The target is an alpha/beta hydrolase from Glutamicibacter.

Target sequence: MIDQSLVCYSQANPSVAGRDVVLCLHGYGSAPQAVAPFFRSLPEDALGVALPGVFPMDDGQRGWFLLDYVLNHDFARITDAAGQIFDWQATHLAGARSIHLAGHSQGMAMATTLYRLRPQGYATIAGLSGFVLDNELLNLTDPTEQIPCFWGRDKLDLVINPEAVSFTADWVQRHTYCTVRTYDEATHAITEAQLRDLRAFWGYYLSDPSRH

Starting nanobody (both chains are numbered sequentially): QVQLVESGGGSVQAGGSLRLSCAASGQNLKIYIVGWFRQAPGKEREGVAALLVASGRTYYADSVKGRFTVSLDNAKNTVYLQMNSLKPEDTALYYCAALGITREGGNRSYFETYWGQGTQVTVSA

Computed backbone of the complex, before any changes:
């Protein structure tokens, strides 16, 4: 179950009725505060929501799924995390005009997986320094329609392996109408340059619901 | 734990029909995607048909489109593959697969994708 006491909102009034909501998902061994910078890129009338990872780790950090994918190609617990997020949405986001996804690192893998399991539930995807999962069943059922997408990565990022980057590039080309940006200022961090480009992306798509 | 058990395989003449079944078991099992794969001797495993539960969206390989139909009976957690107008090239070992979660025995989901053991389909000319 998502720990509601750890959820971060972009505004003091978290009413969702009639609003565009952006769910922000942090990386492995991190916390909702690490993706709060996404809030600075949102239009004023959108609501940002940073969710805590489903399992605790050391020092108040959290995760969505285990990072054993290099050795076993096993993303254990990601479908359980997805189910918990779907349950949280049903409870807390009833009446939202639209739901959008944003993720950093494994949070992008989580965000894209939510979309791939429920394509009709989301209007846009943004990902920074993350990847898309290569799974045989997900790959077969991916939509032929393209969702608006932003994907930013730093070419100095060695945390996301080249094989995952290659699959992600192929996936976004096939399944999204994607704005792709490459940076060379930081290895894995969220940066002001990335947030500036996201502001343009969200400014375009969230200002007019007909665009998504 | 989640188990997938295929049945309904066998031998049939070209032009015939078979219906494969895949029974999925597990406490509080929730299935997101179900699919059928096949592997003929000397070939790589290929996806045949799949169903995304939330939207009802289906996938079919070009070689089976119009002849095969995938479906899910949610009440029984049973996946079906109706195979019509069978051809000798449909001869293969057919596997059921499911992507889902279970809460059996506590809080752990152990496997992201569950696979059956396979059922043989043989189509004679």
């Amino acid at each position: 179950m998502i720990d509601q006491s750890l959820v971060c909102y972009s505004q003091a009034n978290p009413s969702v009725a009639g609003r565009d909501v952006v769910l922000c998902l942090h990386g492995y061994g991190s916390a909702p505060q690490a993706v709060a910078p996404f809030f600075r890129s949102l239009p004023e009338d959108a609501l940002g929501v940073a969710l805590p990872g489903v399992f605790p780790m050391d020092d108040g950090q959290r995760g969505w799924f285990l990072l054993d994918y290099v050795l076993n190609h096993d993303f254990a617990r990601i479908t359980d995390a997805a189910g918990q997020i779907f349950d949280w949405q049903a409870t807390h986001l009833a009446g939202a005009r639209s739901i959008h996804l944003a993720g950093h690192s494994q949070g992008m893998a989580m965000a894209t997986t939510l979309y791939r399991l429920r394509p009709q539930g989301y209007a846009t995807i943004a990902g920074l320094s993350g990847f898309v999962l290569d799974n045989e069943l997900l790959n077969l059922t991916d939509p032929t329609e393209q969702i608006p997408c932003f994907w930013g990565r730093d070419k100095l990022d060695l945390v996301i392996n080249p094989e995952a980057v290659s699959f992600t590039a192929d996936w976004v080309q096939r399944h999204t109408y994607c704005t792709v940006r490459t940076y060379d200022e930081a290895t894995h961090a969220i940066t002001e340059a990335q947030l500036r480009d996201l502001r343009a992306f969200w400014g375009y798509y969230l200002s007019d619901p007909s665009r998504h | 734990q989640v188990q997938l058990v295929e049945s309904g395989g066998g031998s049939v003449q070209a032009g015939g029909s078979l219906r494969l079944s895949c029974a999925a078991s597990g406490q509080n099992l929730k299935i997101y995607i179900v699919g059928w794969f096949r592997q003929a001797p000397g070939k790589e495993r290929e996806g045949v048909a799949a169903l995304l539960v939330a939207s009802g969206r289906t996938y079919y390989a070009d070689s089976v489109k119009g002849r095969f139909t995938v479906s899910l009976d949610n009440a029984k957690n049973t996946v079906y593959l109706q195979m019509n107008s069978l051809k000798p090239e449909d001869t293969a070992l057919y596997y059921c697969a499911a992507l889902g979660i279970t809460r059996e025995g506590g809080n752990r989901s152990y496997f992201e994708t569950y696979w059956g053991q396979g059922t043989q389909v043989t189509v004679s000319a």

All structures and changes in binding described here are a computational model's predictions, not experimental observations.

The first step is I33G, in the binder's CDR1. Ile33 rests against three helical leucines of the target, Leu117, Leu137 and Leu138. Computed binding goes down sharply, and the starting nanobody remains the working design. The variant cannot be placed on the target with confidence. Glycine has no side chain, so the swap probably leaves this hydrophobic patch uncovered, and it may also loosen the binder's backbone.

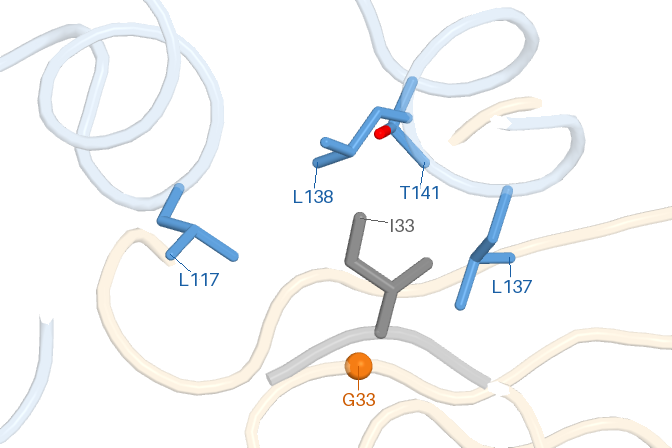
I33G beside target Leu117, Leu137, Leu138 and Thr141, with the old side chain in gray, the new residue in orange and the target's residues in blue. In every panel, a dashed line is a polar contact in that particular model; the text goes by what most predictions agree on, which may be fewer bonds.

Next comes T113E in CDR3, where the threonine hydrogen-bonds to target Asn135 and lies against Leu137. The swap is computed to be unfavorable and is dropped. Glutamate keeps both contacts, so they do not explain the loss. Elsewhere, binder Ile101 leaves target Thr79, while binder Ile33 and Tyr110 reach target Thr141 and Asp80, respectively.

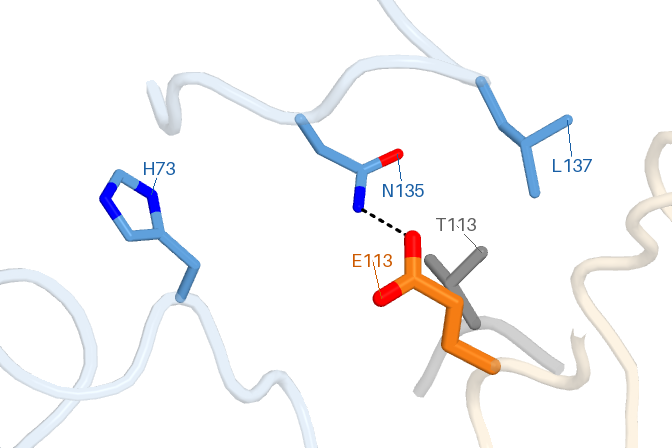
T113E with target His73, Asn135 and Leu137.

I33K puts a long, positively charged side chain in place of the isoleucine that meets the target's three leucines. The result is a large predicted loss, and Ile33 stays. No reliable binding arrangement emerges, plausibly because leucines offer nothing to compensate for burying a charge. Taken with the glycine result, this suggests that the position needs both bulk and nonpolar character.

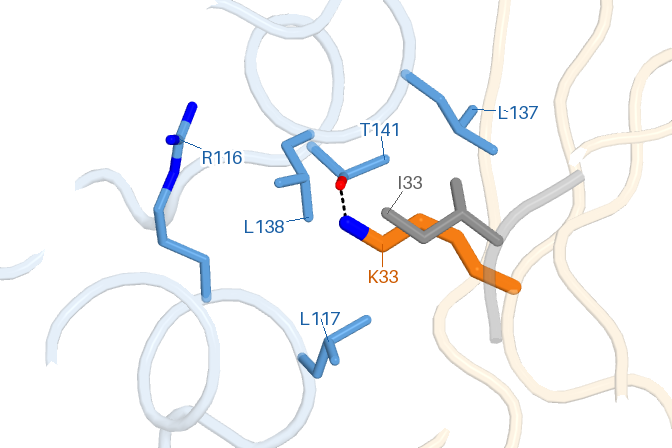
I33K with target Arg116, Leu117, Leu137, Leu138 and Thr141.

R57P+G100T+T113I alters two binder loops at once. In CDR2, Arg57 hydrogen-bonds to the target backbone at Thr141 and Asp142, touches Pro143 and forms a salt bridge with Glu145. In CDR3, the Gly100 backbone bonds to target Thr79, and Thr113 meets target Asn135 and Leu137. Computed binding goes down, so none of the swaps is kept.

Neither Pro57 nor Thr100 holds a lasting contact, and Ile113 lies against target Phe75. The binder shifts, bringing its Phe111 to target Gly83 but taking its Tyr32 off Phe86 and its Ile33 off Leu117. The missing polar bonds are a likely cost, though no single swap can be blamed.

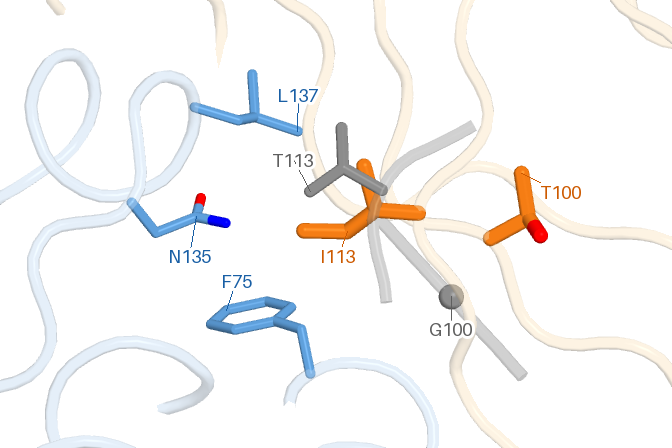
T113I and G100T with target Phe75, Asn135 and Leu137.

L52R+Y110R+T113E also alters two loops. Binder Leu52, in CDR2, sits against target Leu117, Pro119 and Thr141. In CDR3, Tyr110 only grazes target Ala76, while Thr113 meets Asn135 and Leu137. Computed binding goes up, and this variant becomes the working design.

Arg52 stays against target Pro119 and Thr141 and adds hydrogen bonds to the backbone of Arg116, Leu117 and Thr141, as well as to the Thr141 side chain. Arg110 just reaches target Asp80, and Glu113 bonds to target Asn135 while touching Phe75. The binder shifts here too: among other changes, its Tyr59 bonds to the target's Thr141 backbone, and its Lys30 is no longer near the like charge of target Arg118. Arginine is well suited to donating hydrogen bonds to several backbone carbonyls at once, which makes Arg52 an attractive explanation, but the gain belongs to the set. T113E, unfavorable alone, is carried along and may or may not help here.

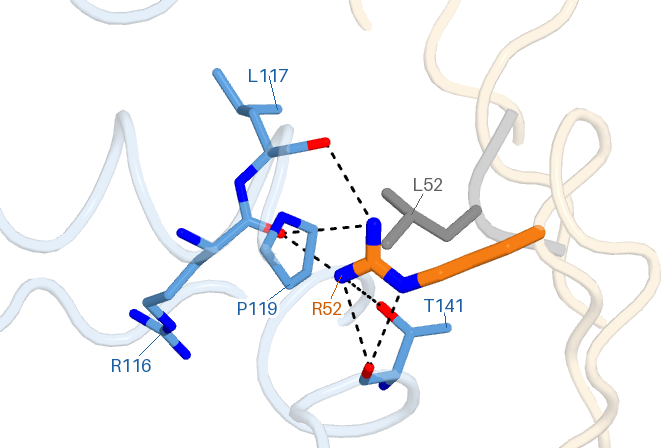
L52R with target Arg116, Leu117, Pro119 and Thr141.

E112R reverses the charge of a CDR3 glutamate that only brushes target Thr79. The swap is computed to be favorable and joins the working design. Arg112 forms a salt bridge with target Asp80, although binder Arg108 loses its contact with target Gln84. The likely benefit is that a positive partner replaces a negative charge near an acidic spot on the target's helix.

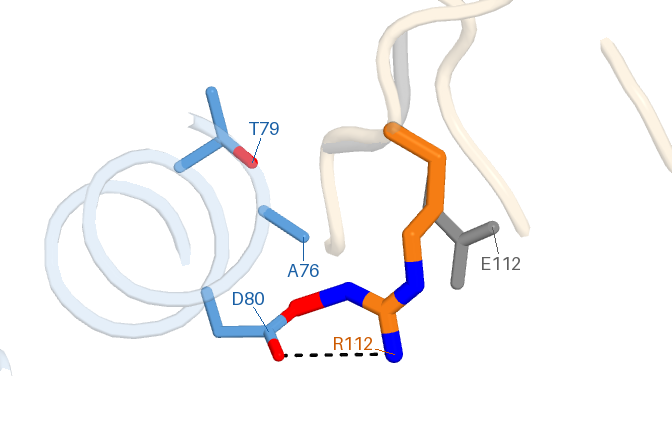
E112R with target Ala76, Thr79 and Asp80.

R110S replaces a nearby CDR3 arginine, which by now has its own salt bridge to target Asp80. Computed binding is about the same, and Arg110 is retained. Serine makes only glancing contact with Asp80, but binder Phe111 gains a backbone-to-backbone hydrogen bond with that residue, and binder Arg57 gains a bond to target Thr144. These additions, with Arg112 still present, may make up for the missing bridge.

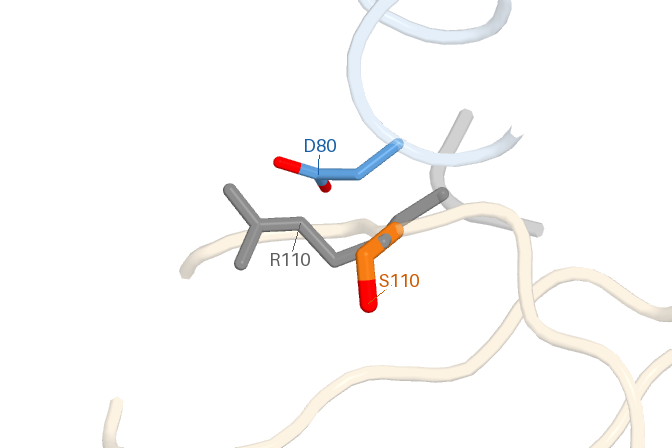
R110S with target Asp80.

R52Q puts a shorter, neutral side chain in place of the CDR2 arginine that bonds to the target backbone at Arg116, Leu117 and Thr141. Computed binding goes down steeply, so the working design keeps Arg52. The model finds no dependable placement for the variant. Glutamine can donate hydrogen bonds too, but it probably lacks the reach and the charged, multi-donor tip needed to span these carbonyls. This step tests position 52 alone and shows how heavily the modelled interface now depends on it.

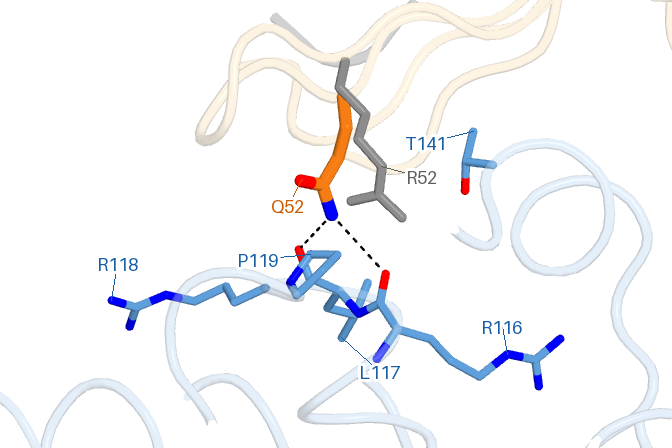
R52Q with target Arg116, Leu117, Arg118, Pro119 and Thr141.

S109T adds a methyl group to a CDR3 serine whose backbone hydrogen-bonds to target Asp87. It brings a predicted gain and is carried forward. Thr109 preserves the backbone bond and adds one from its side chain to the same aspartate. Both amino acids have a hydroxyl, so threonine's branching may be what holds that group facing the carboxylate.

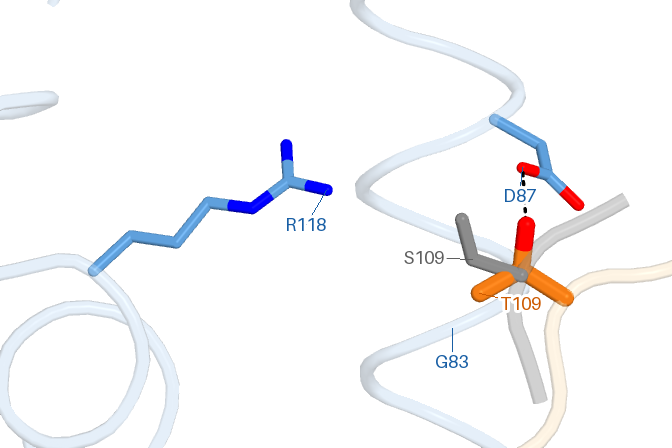
S109T with target Gly83, Asp87 and Arg118.

S55A removes the hydroxyl from a CDR2 serine in faint contact with target Gln120. Computed binding hardly moves, and the swap is not adopted. Alanine has no persistent contact with the target, which suggests that the serine's light touch contributes little.

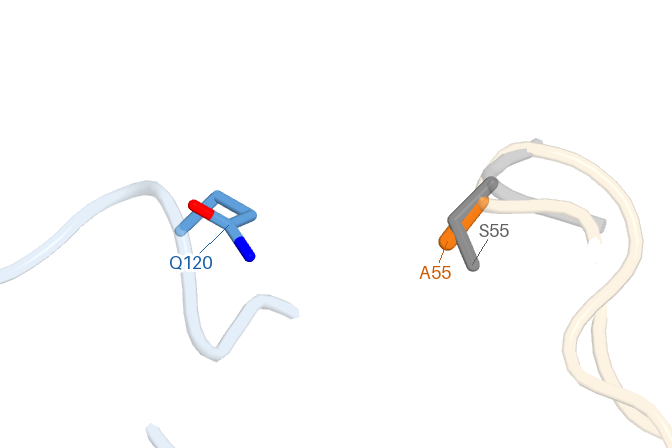
S55A with target Gln120.

R57N+L99G+I101W spans CDR2 and CDR3. Binder Arg57 now hydrogen-bonds to target Thr144 and pairs with Glu145. Leu99 skims target Thr79, Leu117 and Leu137, and Ile101 no longer has a stable partner. The combination is computed to be strongly unfavorable and is discarded.

Trp101 does reach target Phe86, but Asn57 holds no contact and Gly99 only grazes target Leu137. Binder Tyr32 also stops packing against target Leu117, and binder Arg52 and Tyr59 lose their bonds to the backbone of Leu117 and Thr141, respectively. The swaps seem to unsettle contacts beyond their own positions, though their separate effects cannot be told apart.

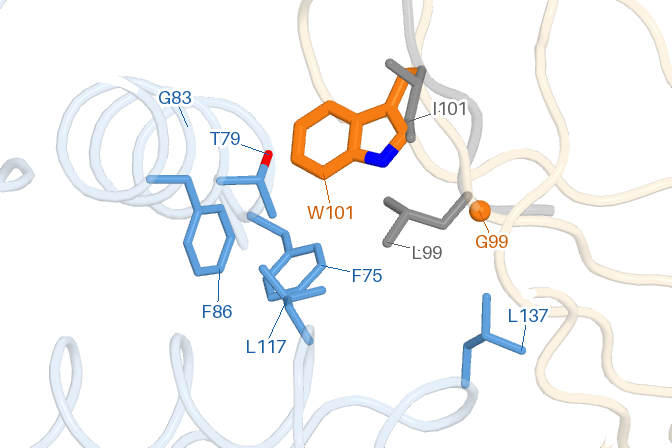
I101W and L99G with target Phe75, Thr79, Gly83, Phe86, Leu117 and Leu137.

E104Y places an aromatic ring at a CDR3 position where glutamate has no regular contact with the target. There is no clear predicted gain or loss, so Glu104 stays. Tyrosine finds no partner either, probably because the position lies away from the interface. Binder Tyr32 loses its packing against target Leu117, at no evident cost.

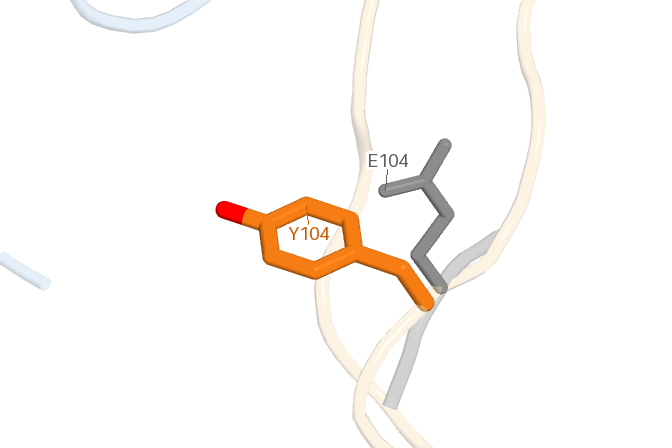
E104Y, with no target residue close enough to draw.

T102I exchanges a CDR3 threonine, also without a lasting target contact, for a nonpolar residue. Computed binding holds level, and the working design is unchanged. Isoleucine does not engage the target, so its extra hydrophobic surface presumably has nothing there to cover.

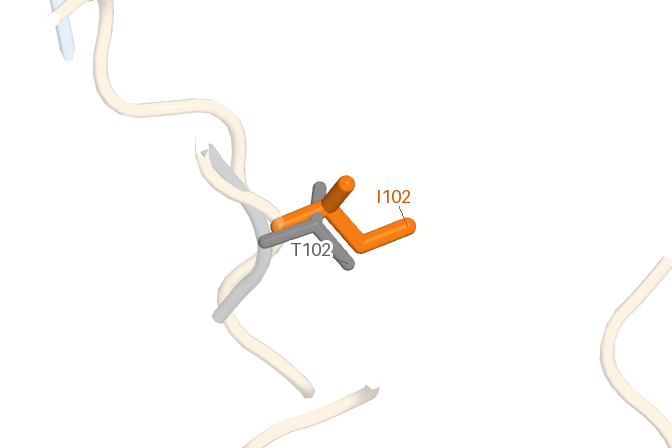
T102I, with no target residue near enough to show.

E104V tries a small, branched side chain in place of the unpaired CDR3 glutamate. The swap is computed to be roughly neutral and is left out. Valine, like tyrosine, makes no steady contact. Similar results for acidic, aromatic and aliphatic residues suggest that the target is largely indifferent to this position.

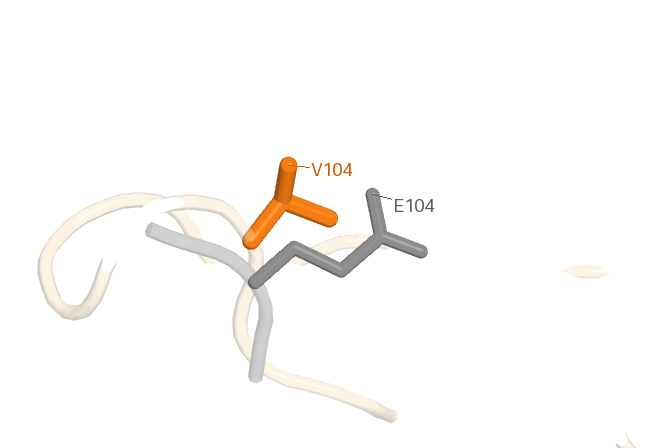
E104V, with no target residue within drawing range.

Y59V shrinks the CDR2 tyrosine that leans on target Thr141 and hydrogen-bonds to its backbone. Computed binding stays about where it is, and Tyr59 is kept. Valine only brushes target Leu140. Meanwhile, binder Arg57 gives up its salt bridge with target Glu145 and bonds to the backbone of Thr141 and Asp142. The flexible arginine may be taking over the tyrosine's role.

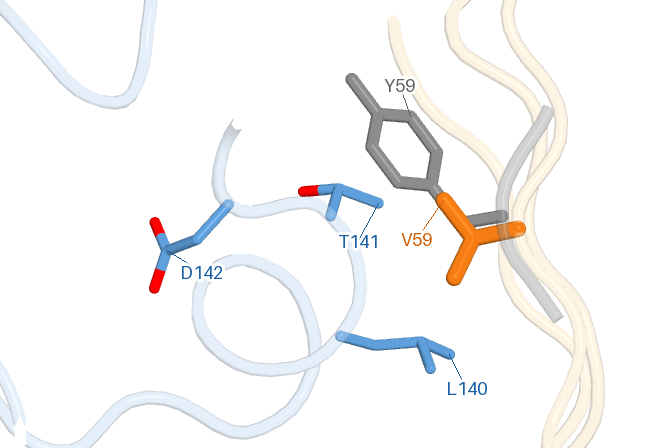
Y59V with target Leu140, Thr141 and Asp142.

S55I puts a bulkier, nonpolar residue at the CDR2 serine that lightly touches target Gln120. Predicted binding is essentially unchanged, so Ser55 remains. Like alanine, isoleucine forms no stable contact, as would be expected at a tolerant position on the rim of the interface.

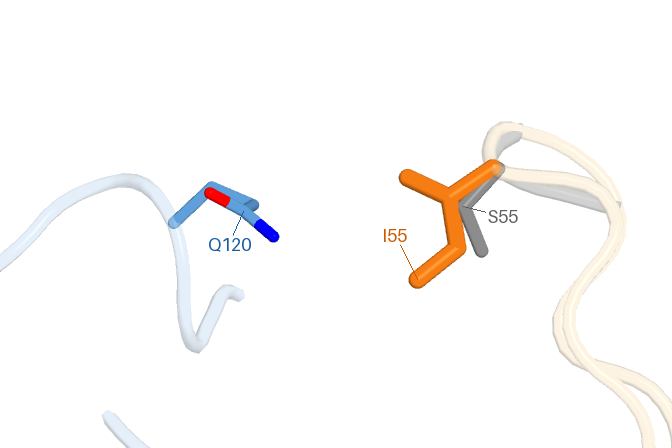
S55I with target Gln120.

The best design overall carries L52R+S109T+Y110R+E112R+T113E. It shows a large predicted gain over the starting nanobody, and its interface is modelled with confidence.

Final sequence: QVQLVESGGGSVQAGGSLRLSCAASGQNLKIYIVGWFRQAPGKEREGVAALRVASGRTYYADSVKGRFTVSLDNAKNTVYLQMNSLKPEDTALYYCAALGITREGGNRTRFREYWGQGTQVTVSA

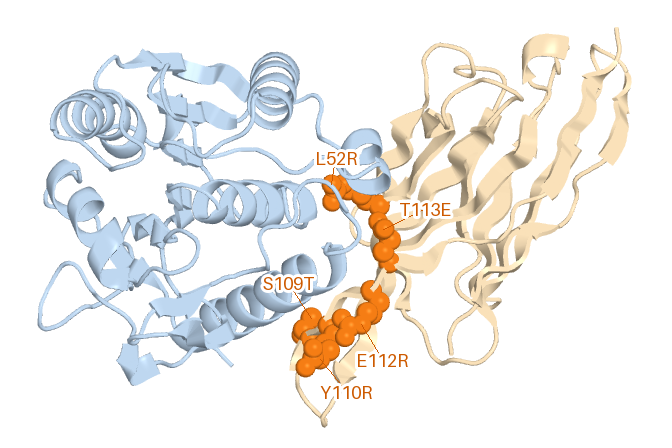
The whole final complex, with the target in pale blue, the binder in pale orange and the side chains that differ from the start as orange spheres.

Against this target, the predictions favor a binder that covers a leucine-rich surface and anchors itself with polar bonds. At binder position 52 they favor arginine, which reaches the target backbone at Arg116, Leu117 and Thr141. At position 33 they favor a bulky nonpolar residue such as isoleucine, which ends up against target Leu137. Binder Tyr32 covers target Leu117, and binder Phe37 and Ala50 meet Leu140. Framework residues Arg45 and Trp115 engage target Glu136, although none of these supporting positions is tested by a swap.

Along the target helix that carries Asp80 and Asp87, the predictions favor positive charge and hydrogen-bond donors in CDR3: arginine at 112 and threonine at 109, with binder Phe111 lying against target Thr79, Gly83 and Phe86. Binder positions 59 and 110 make contacts but each tolerates a smaller residue, while swaps at 55, 102 and 104 make little computed difference. The changes to avoid are glycine or lysine at 33, glutamine in place of Arg52 and a return to glutamate at 112. Removing Arg57 also calls for caution, since both combinations that do so give predicted losses, though neither isolates it.